# Side-chain swaps in a minibinder against a Vibrio helix-turn-helix protein

The target is a helix-turn-helix type 11 domain-containing protein from Vibrio.

Target sequence: MQNKTRSGIANYKRLYLLSLIDSGVNTVPLLEAKTGMGRRTIQALIKSLVDLDVELNRVGSDRTGWYEITSWGFISKEYIQINLQHIKGVL

Starting minibinder: SELERAYREAARAFALAVAAHIRGDEDAVLRYLGRGWQILGRVVEEHPDDEEARQRVLEIHREAERRFEEREGPDGLATRLVRDFREAVAQ

Predicted structure:
Amino acid sequence: MQNKTRSGIANYKRLYLLSLIDSGVNTVPLLEAKTGMGRRTIQALIKSLVDLDVELNRVGSDRTGWYEITSWGFISKEYIQINLQHIKGVL
Amino acid sequence: SELERAYREAARAFALAVAAHIRGDEDAVLRYLGRGWQILGRVVEEHPDDEEARQRVLEIHREAERRFEEREGPDGLATRLVRDFREAVAQ
Repeated sequence: MQNKTRSGIANYKRLYLLSLIDSGVNTVPLLEAKTGMGRRTIQALIKSLVDLDVELNRVGSDRTGWYEITSWGFISKEYIQINLQHIKGVL
Repeated sequence: SELERAYREAARAFALAVAAHIRGDEDAVLRYLGRGWQILGRVVEEHPDDEEARQRVLEIHREAERRFEEREGPDGLATRLVRDFREAVAQ
């Protein structure tokens, strides 16, 4: 059984952001619009994805640059796709 | 050409975003805006010295911005997002 901790919630936020970026919601302003999270929170979560060996390519300015996932690292894209409703439900 | 294909695909993505807006599908609007931006952002990134390409990209964003402004006004979310993209290209 898994308990919700602050660290665990952050992991589900990371998974959700990855699903959004993969679907085309790929700039900080677009992510803000979709999630309601602030710019600082989104950027911190994206930066932390390196801890999961996730690699993103960032192009353009800090404000409007877009992200492309170049490596999923330890993350299963299939797991996110199948379990998206669960991931969203935890948040 | 490759560039003309990119321009057509980005314009189509923005047209799909407008269509999504008309049907009230806010998530689809964000996904199509992201797709259009990624296509055009890549053109600017891969052709940094091509002023004609830069102007073509700006024109496509201006048209999309105009179409959203017609439907939601200058302060609407999609209008502001497209304007931000255009301004990032124009610097």

All structures and outcomes here are computed predictions, and none comes from an experiment.

## G to A at position 34

The A34 variant is one to drop, as it is predicted to bind worse than the starting design. Binder G34 sits in helix 2, just grazing target G24, N26 and L30. With alanine there, the binder has no reliable placement on the target. The likely reason is that the helix passes too close to the target to leave room for even a methyl group.

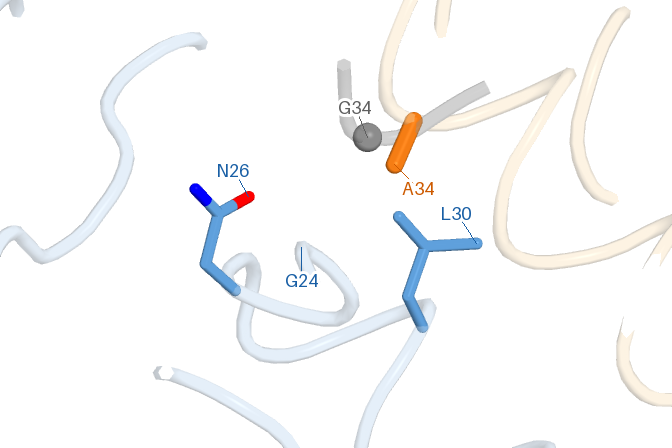
G to A at position 34, with the old residue in gray, the new side chain in orange and target G24, N26 and L30 in blue. Throughout, dashed lines are the polar contacts of just the one model drawn; the text goes by what most predictions agree on, which may be fewer bonds.

## L to I at position 30

With isoleucine here, the binder is predicted to hold the target less tightly than the starting design. The binder's L30, also in helix 2, rests against a helical patch made of target L30, A33 and K34. Isoleucine is just as hydrophobic, yet gives no convincing complex. Its branch next to the backbone may fit the patch less well, and it is generally less at home in a helix.

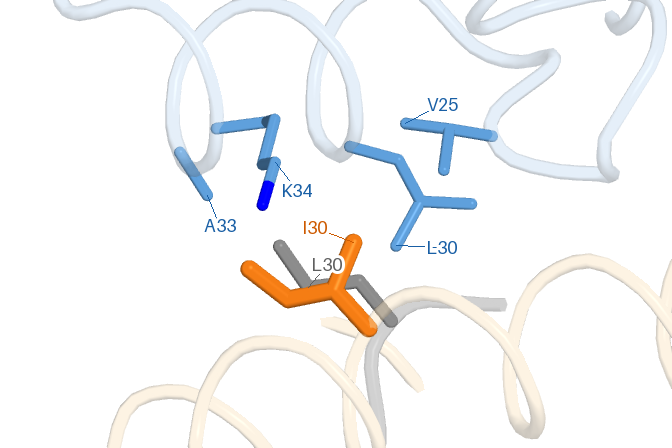
L to I at position 30, beside target V25, L30, A33 and K34.

## L to E at position 30

Swap in glutamate and the design ends up a weaker binder in the prediction. An acid could in principle pair with target K34, but no dependable binding arrangement emerges. Putting a charge against target L30 and A33, where leucine offers a nonpolar surface, probably costs more than any such pairing returns.

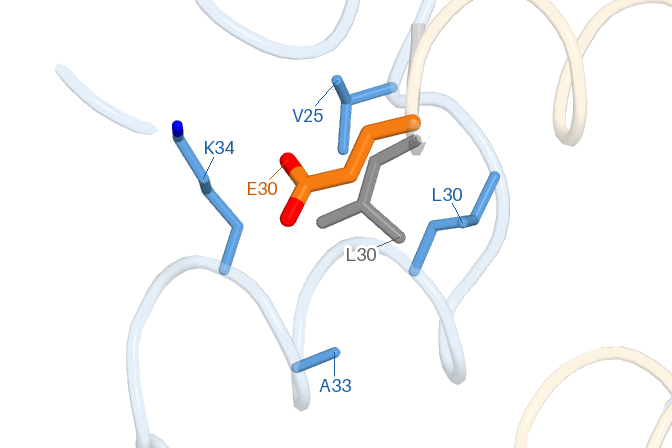
L to E at position 30, with target V25, L30, A33 and K34.

## L to Y at position 30

As long as this tyrosine is included, the binder is expected to underperform the current lead, still the starting design. Leucine's packing gives way to an uncertain placement, perhaps because the ring is too bulky. Together, the isoleucine, glutamate and tyrosine candidates suggest that this patch selects for shape as well as hydrophobicity, and leucine stays.

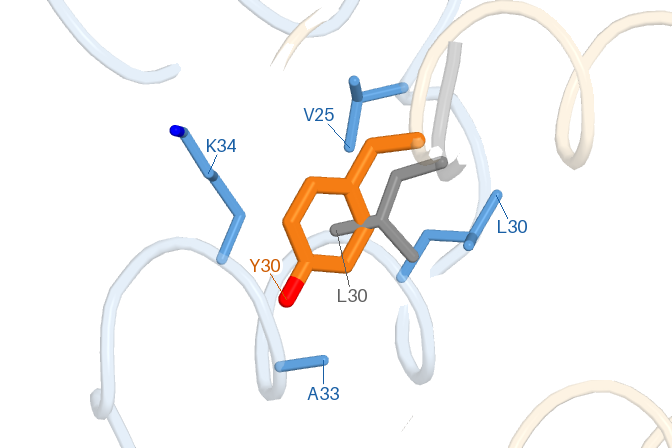
L to Y at position 30, near target V25, L30, A33 and K34.

## R to E at position 42

The E42 variant is set aside, with weaker predicted binding than the current lead. Binder R42 in helix 2 lies against target W66 and forms a salt bridge with target E68. After the charge reversal, the complex cannot be modelled with confidence. Repulsion between the new glutamate and target E68 is a plausible cause, though a reversal alone cannot separate that from the loss of the bridge.

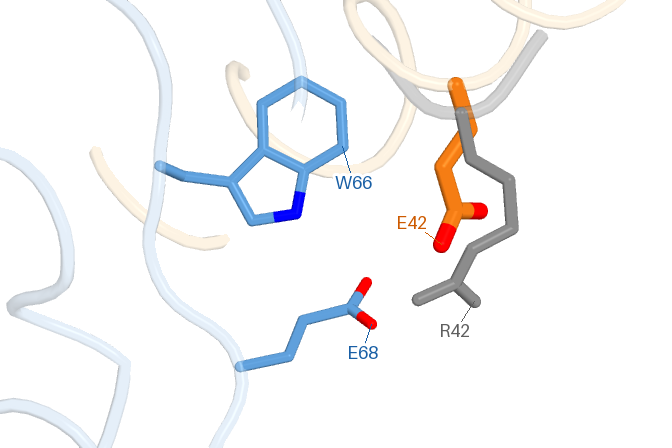
R to E at position 42, alongside target W66 and E68.

## Q to H at position 38

With histidine here, the modelled binder appears to bind far less tightly. Binder Q38, in helix 2, hydrogen bonds to target N26 and E68 while leaning on target W66. The histidine candidate finds no trustworthy fit. Histidine can also make hydrogen bonds, but its rigid ring probably cannot match the reach and geometry of glutamine's amide.

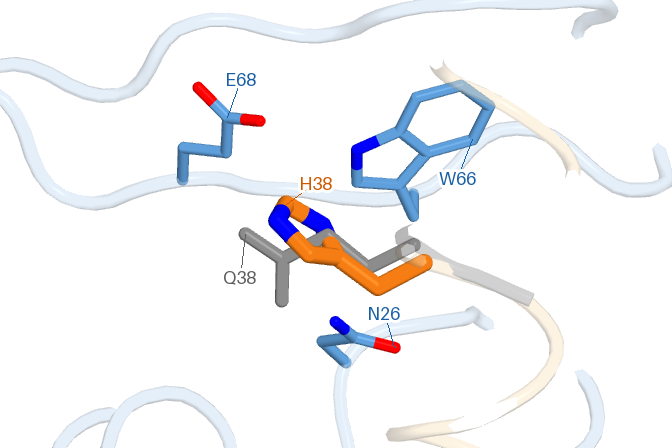
Q to H at position 38, among target N26, W66 and E68.

## A to G at position 88

Swap in glycine and the design ends up a stronger predicted binder, making this candidate the current lead. Binder A88, near the end of helix 4, sits against target T64, whereas glycine only brushes it. Elsewhere, binder E87 gains a salt bridge with target R63, and binder E45 gains contact with target G60. Removing the methyl group may let the binder settle better against this target loop.

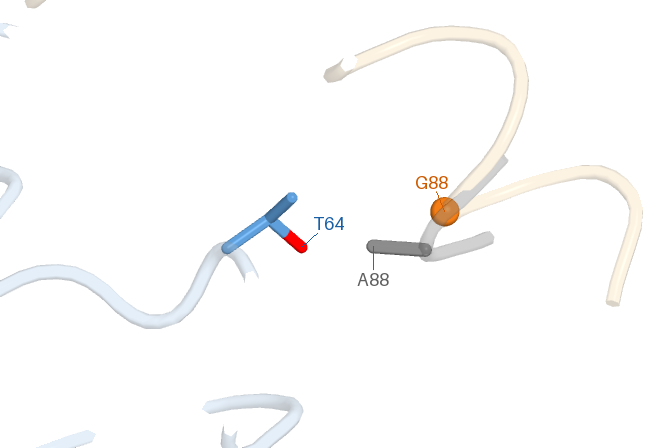
A to G at position 88, next to target T64.

## G to A at position 41

With this alanine included, the binder is expected to fall far short of the current lead. Binder G41 in helix 2 makes only glancing contact with target W66, and the alanine candidate has no well-defined docking position. The glycine probably leaves space for the target's large ring, so a position with little contact can still matter greatly.

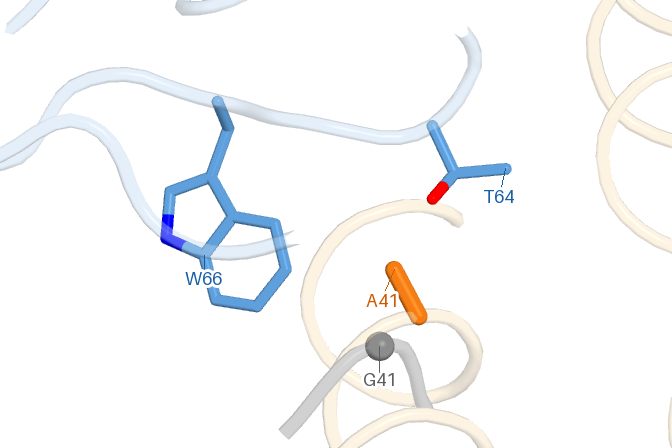
G to A at position 41, with target T64 and W66.

## R to G at position 31

The G31 variant is discarded because it is predicted to bind worse. Binder R31 in helix 2 presses against target S23, while glycine merely skims target S23, G24 and V25. Lost packing could explain the result, as could the extra flexibility that glycine brings to a helix.

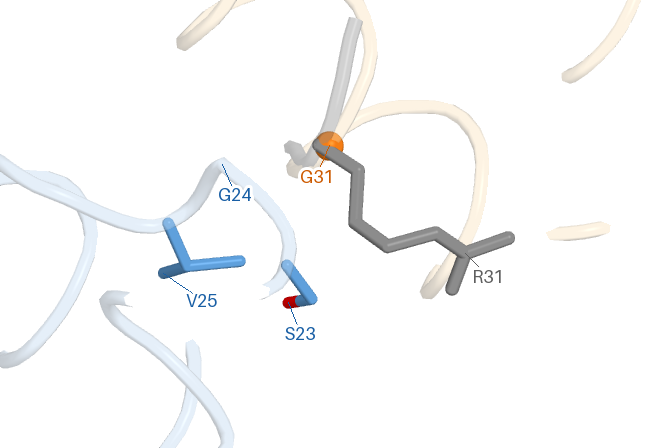
R to G at position 31, near target S23, G24 and V25.

## L to Q at position 77

With glutamine here, the binder is predicted to bind more tightly, and Q77 joins G88 in the current lead. This helix 4 position touches target A33 both before and after the swap, while binder W37 picks up packing against target W66. A polar side chain may suit a partly exposed spot better than leucine does, but the local contacts do not explain the gain.

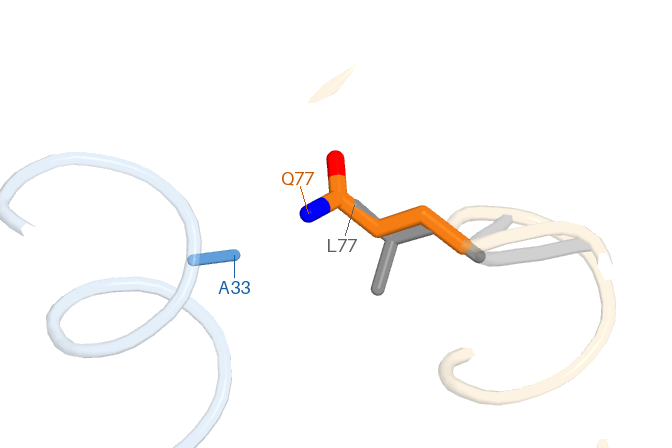
L to Q at position 77, beside target A33.

## H to L at position 61

Swap in leucine and predicted binding becomes far stronger, so this candidate takes over as the current lead. Position 61 is in helix 3, and neither residue makes lasting contact with the target. The changes appear elsewhere, with the backbone of binder G34 gaining a hydrogen bond to target N26. Meanwhile, binder W37 loses its packing against target W66, binder F85 loses target L30, and binder E87 loses its salt bridge with target R63.

These shifts do not readily account for so large a gain. Leucine may improve the binder's own packing and thereby how it presents helix 2.

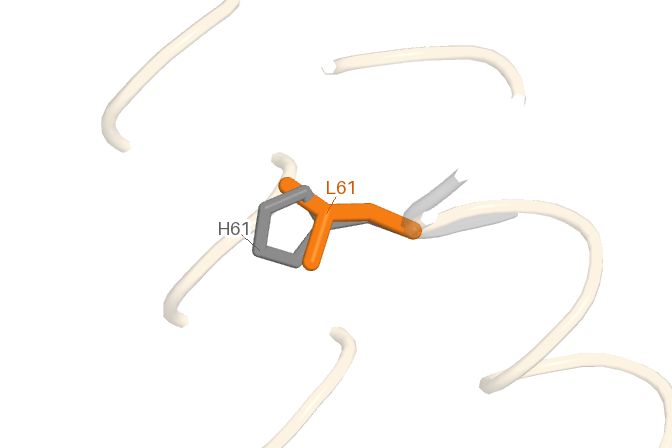
H to L at position 61, with no target residue close enough to be drawn.

## W to M at position 37

As long as methionine occupies this position, the binder is expected to trail the current lead. Binder W37 in helix 2 rests on target T64 and hydrogen bonds to its backbone. Methionine lacks both the broad ring and its NH donor, and only grazes target L30.

The hydrogen bonds from binder G34 to target N26 and from binder R35 to target S23 also disappear, as does the contact of binder E45 with target G60. Binder E87 regains its bridge to target R63, apparently without making up the difference. Tryptophan seems to help seat the whole helix, and it is retained.

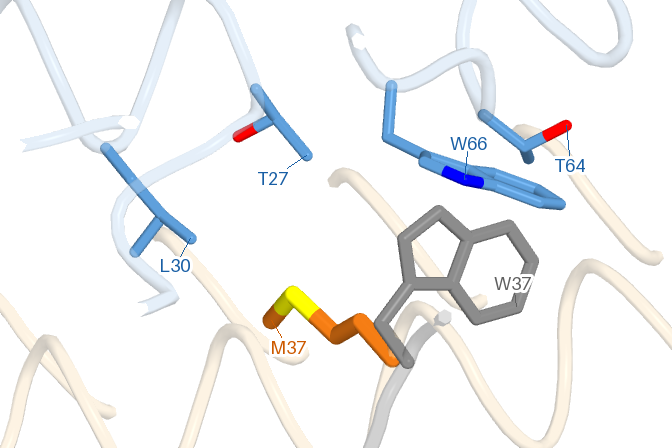
W to M at position 37, among target T27, L30, T64 and W66.

## E to K at position 45

The K45 variant brings no real gain or loss in predicted binding, so the lead is unchanged. Binder E45 in helix 2 lies against target V59 and G60, and lysine keeps the V59 contact. Both side chains have methylene groups to pack with, which may be why the sign of the charge matters little.

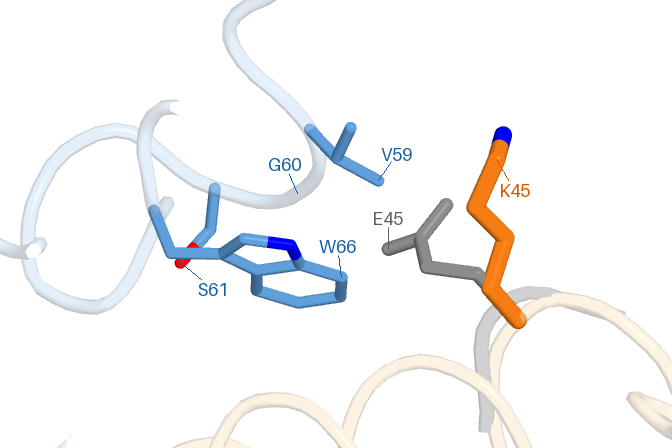
E to K at position 45, with target V59, G60, S61 and W66.

## R to A at position 42

With alanine here, the modelled binder appears to bind about as tightly as the current lead, which stays in place. Alanine still contacts target W66 but gives up the salt bridge with target E68. That bridge therefore looks dispensable. The earlier glutamate more likely suffered from its negative charge, although it was tried on the starting design.

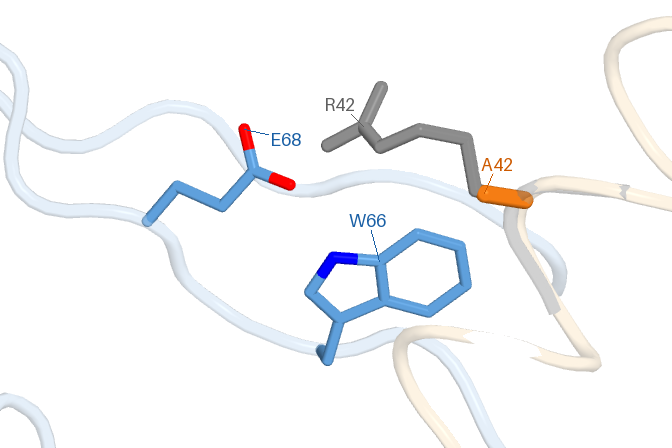
R to A at position 42, beside target W66 and E68.

## I to V at position 39

Swap in valine and the design is predicted to bind much like the current lead, so the change is not carried forward. Although position 39 is in helix 2, neither side chain consistently reaches the target. Trimming one carbon presumably disturbs little that the interface depends on.

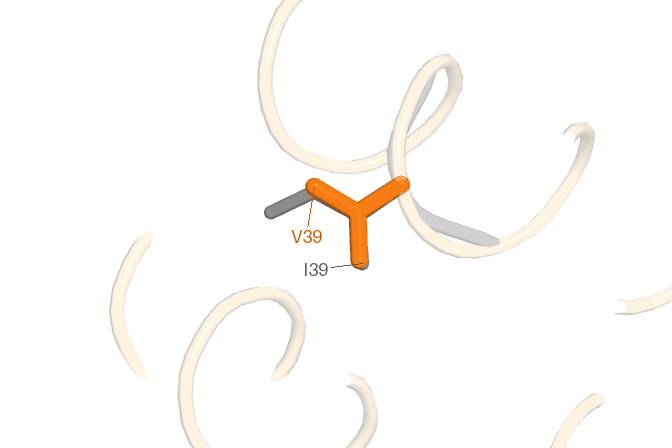
I to V at position 39, with no target residue near enough to show.

## R to L at position 35

With leucine included here, the binder is expected to track the current lead closely, and arginine is kept. Binder R35 in helix 2 hydrogen bonds to the backbone of target S23, whereas leucine nestles against target G24. The new packing may roughly offset the lost polar contact.

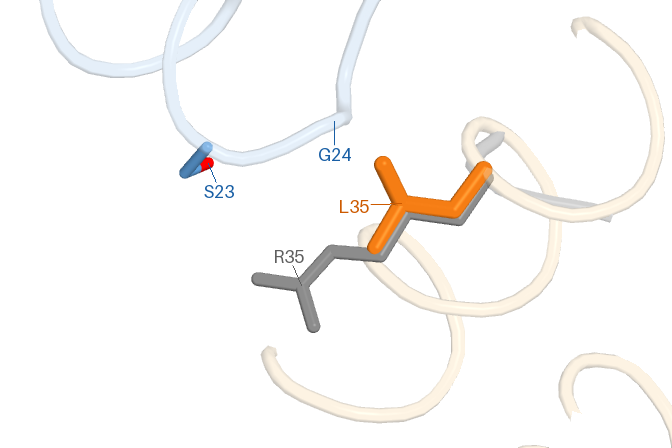
R to L at position 35, next to target S23 and G24.

## The overall best design

The best design carries A to G at position 88, L to Q at position 77 and H to L at position 61. It is predicted to bind far better than the start, with a confidently modelled interface.

Final sequence: SELERAYREAARAFALAVAAHIRGDEDAVLRYLGRGWQILGRVVEEHPDDEEARQRVLEILREAERRFEEREGPDGQATRLVRDFREGVAQ

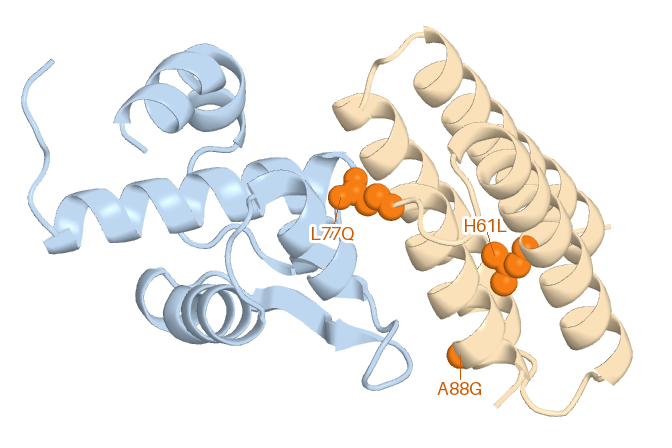
The whole final complex, with the target in pale blue, the binder in pale orange and the side chains that differ from the start as orange spheres.

## What this target wants from a binder

The predictions favor a helix 2 that lies close against the target. They prefer leucine at binder position 30 for the patch around target A33 and K34, tryptophan at 37 for target T64, and glutamine at 38 for target N26, W66 and E68. Glycine is favored at 34 and 41, apparently for clearance, while arginine does better than glycine at 31.

Around that core, binder D27 and D84 form salt bridges with target K34 and R63, respectively. Binder L81 covers target P29 and L30, and binder F85 meets target T64. None of these binder positions was varied, so their importance is untested. The predicted gains come from outside the core, with leucine at 61, glutamine at 77 and glycine at 88.

Binder positions 35, 39 and 45 tolerate the swaps tried, and 42 accepts alanine. The predictions argue against an acid at 42, added bulk at 34 or 41, a beta-branched, acidic or aromatic residue at 30, and swaps that disrupt the hydrogen bonding at 37 or 38.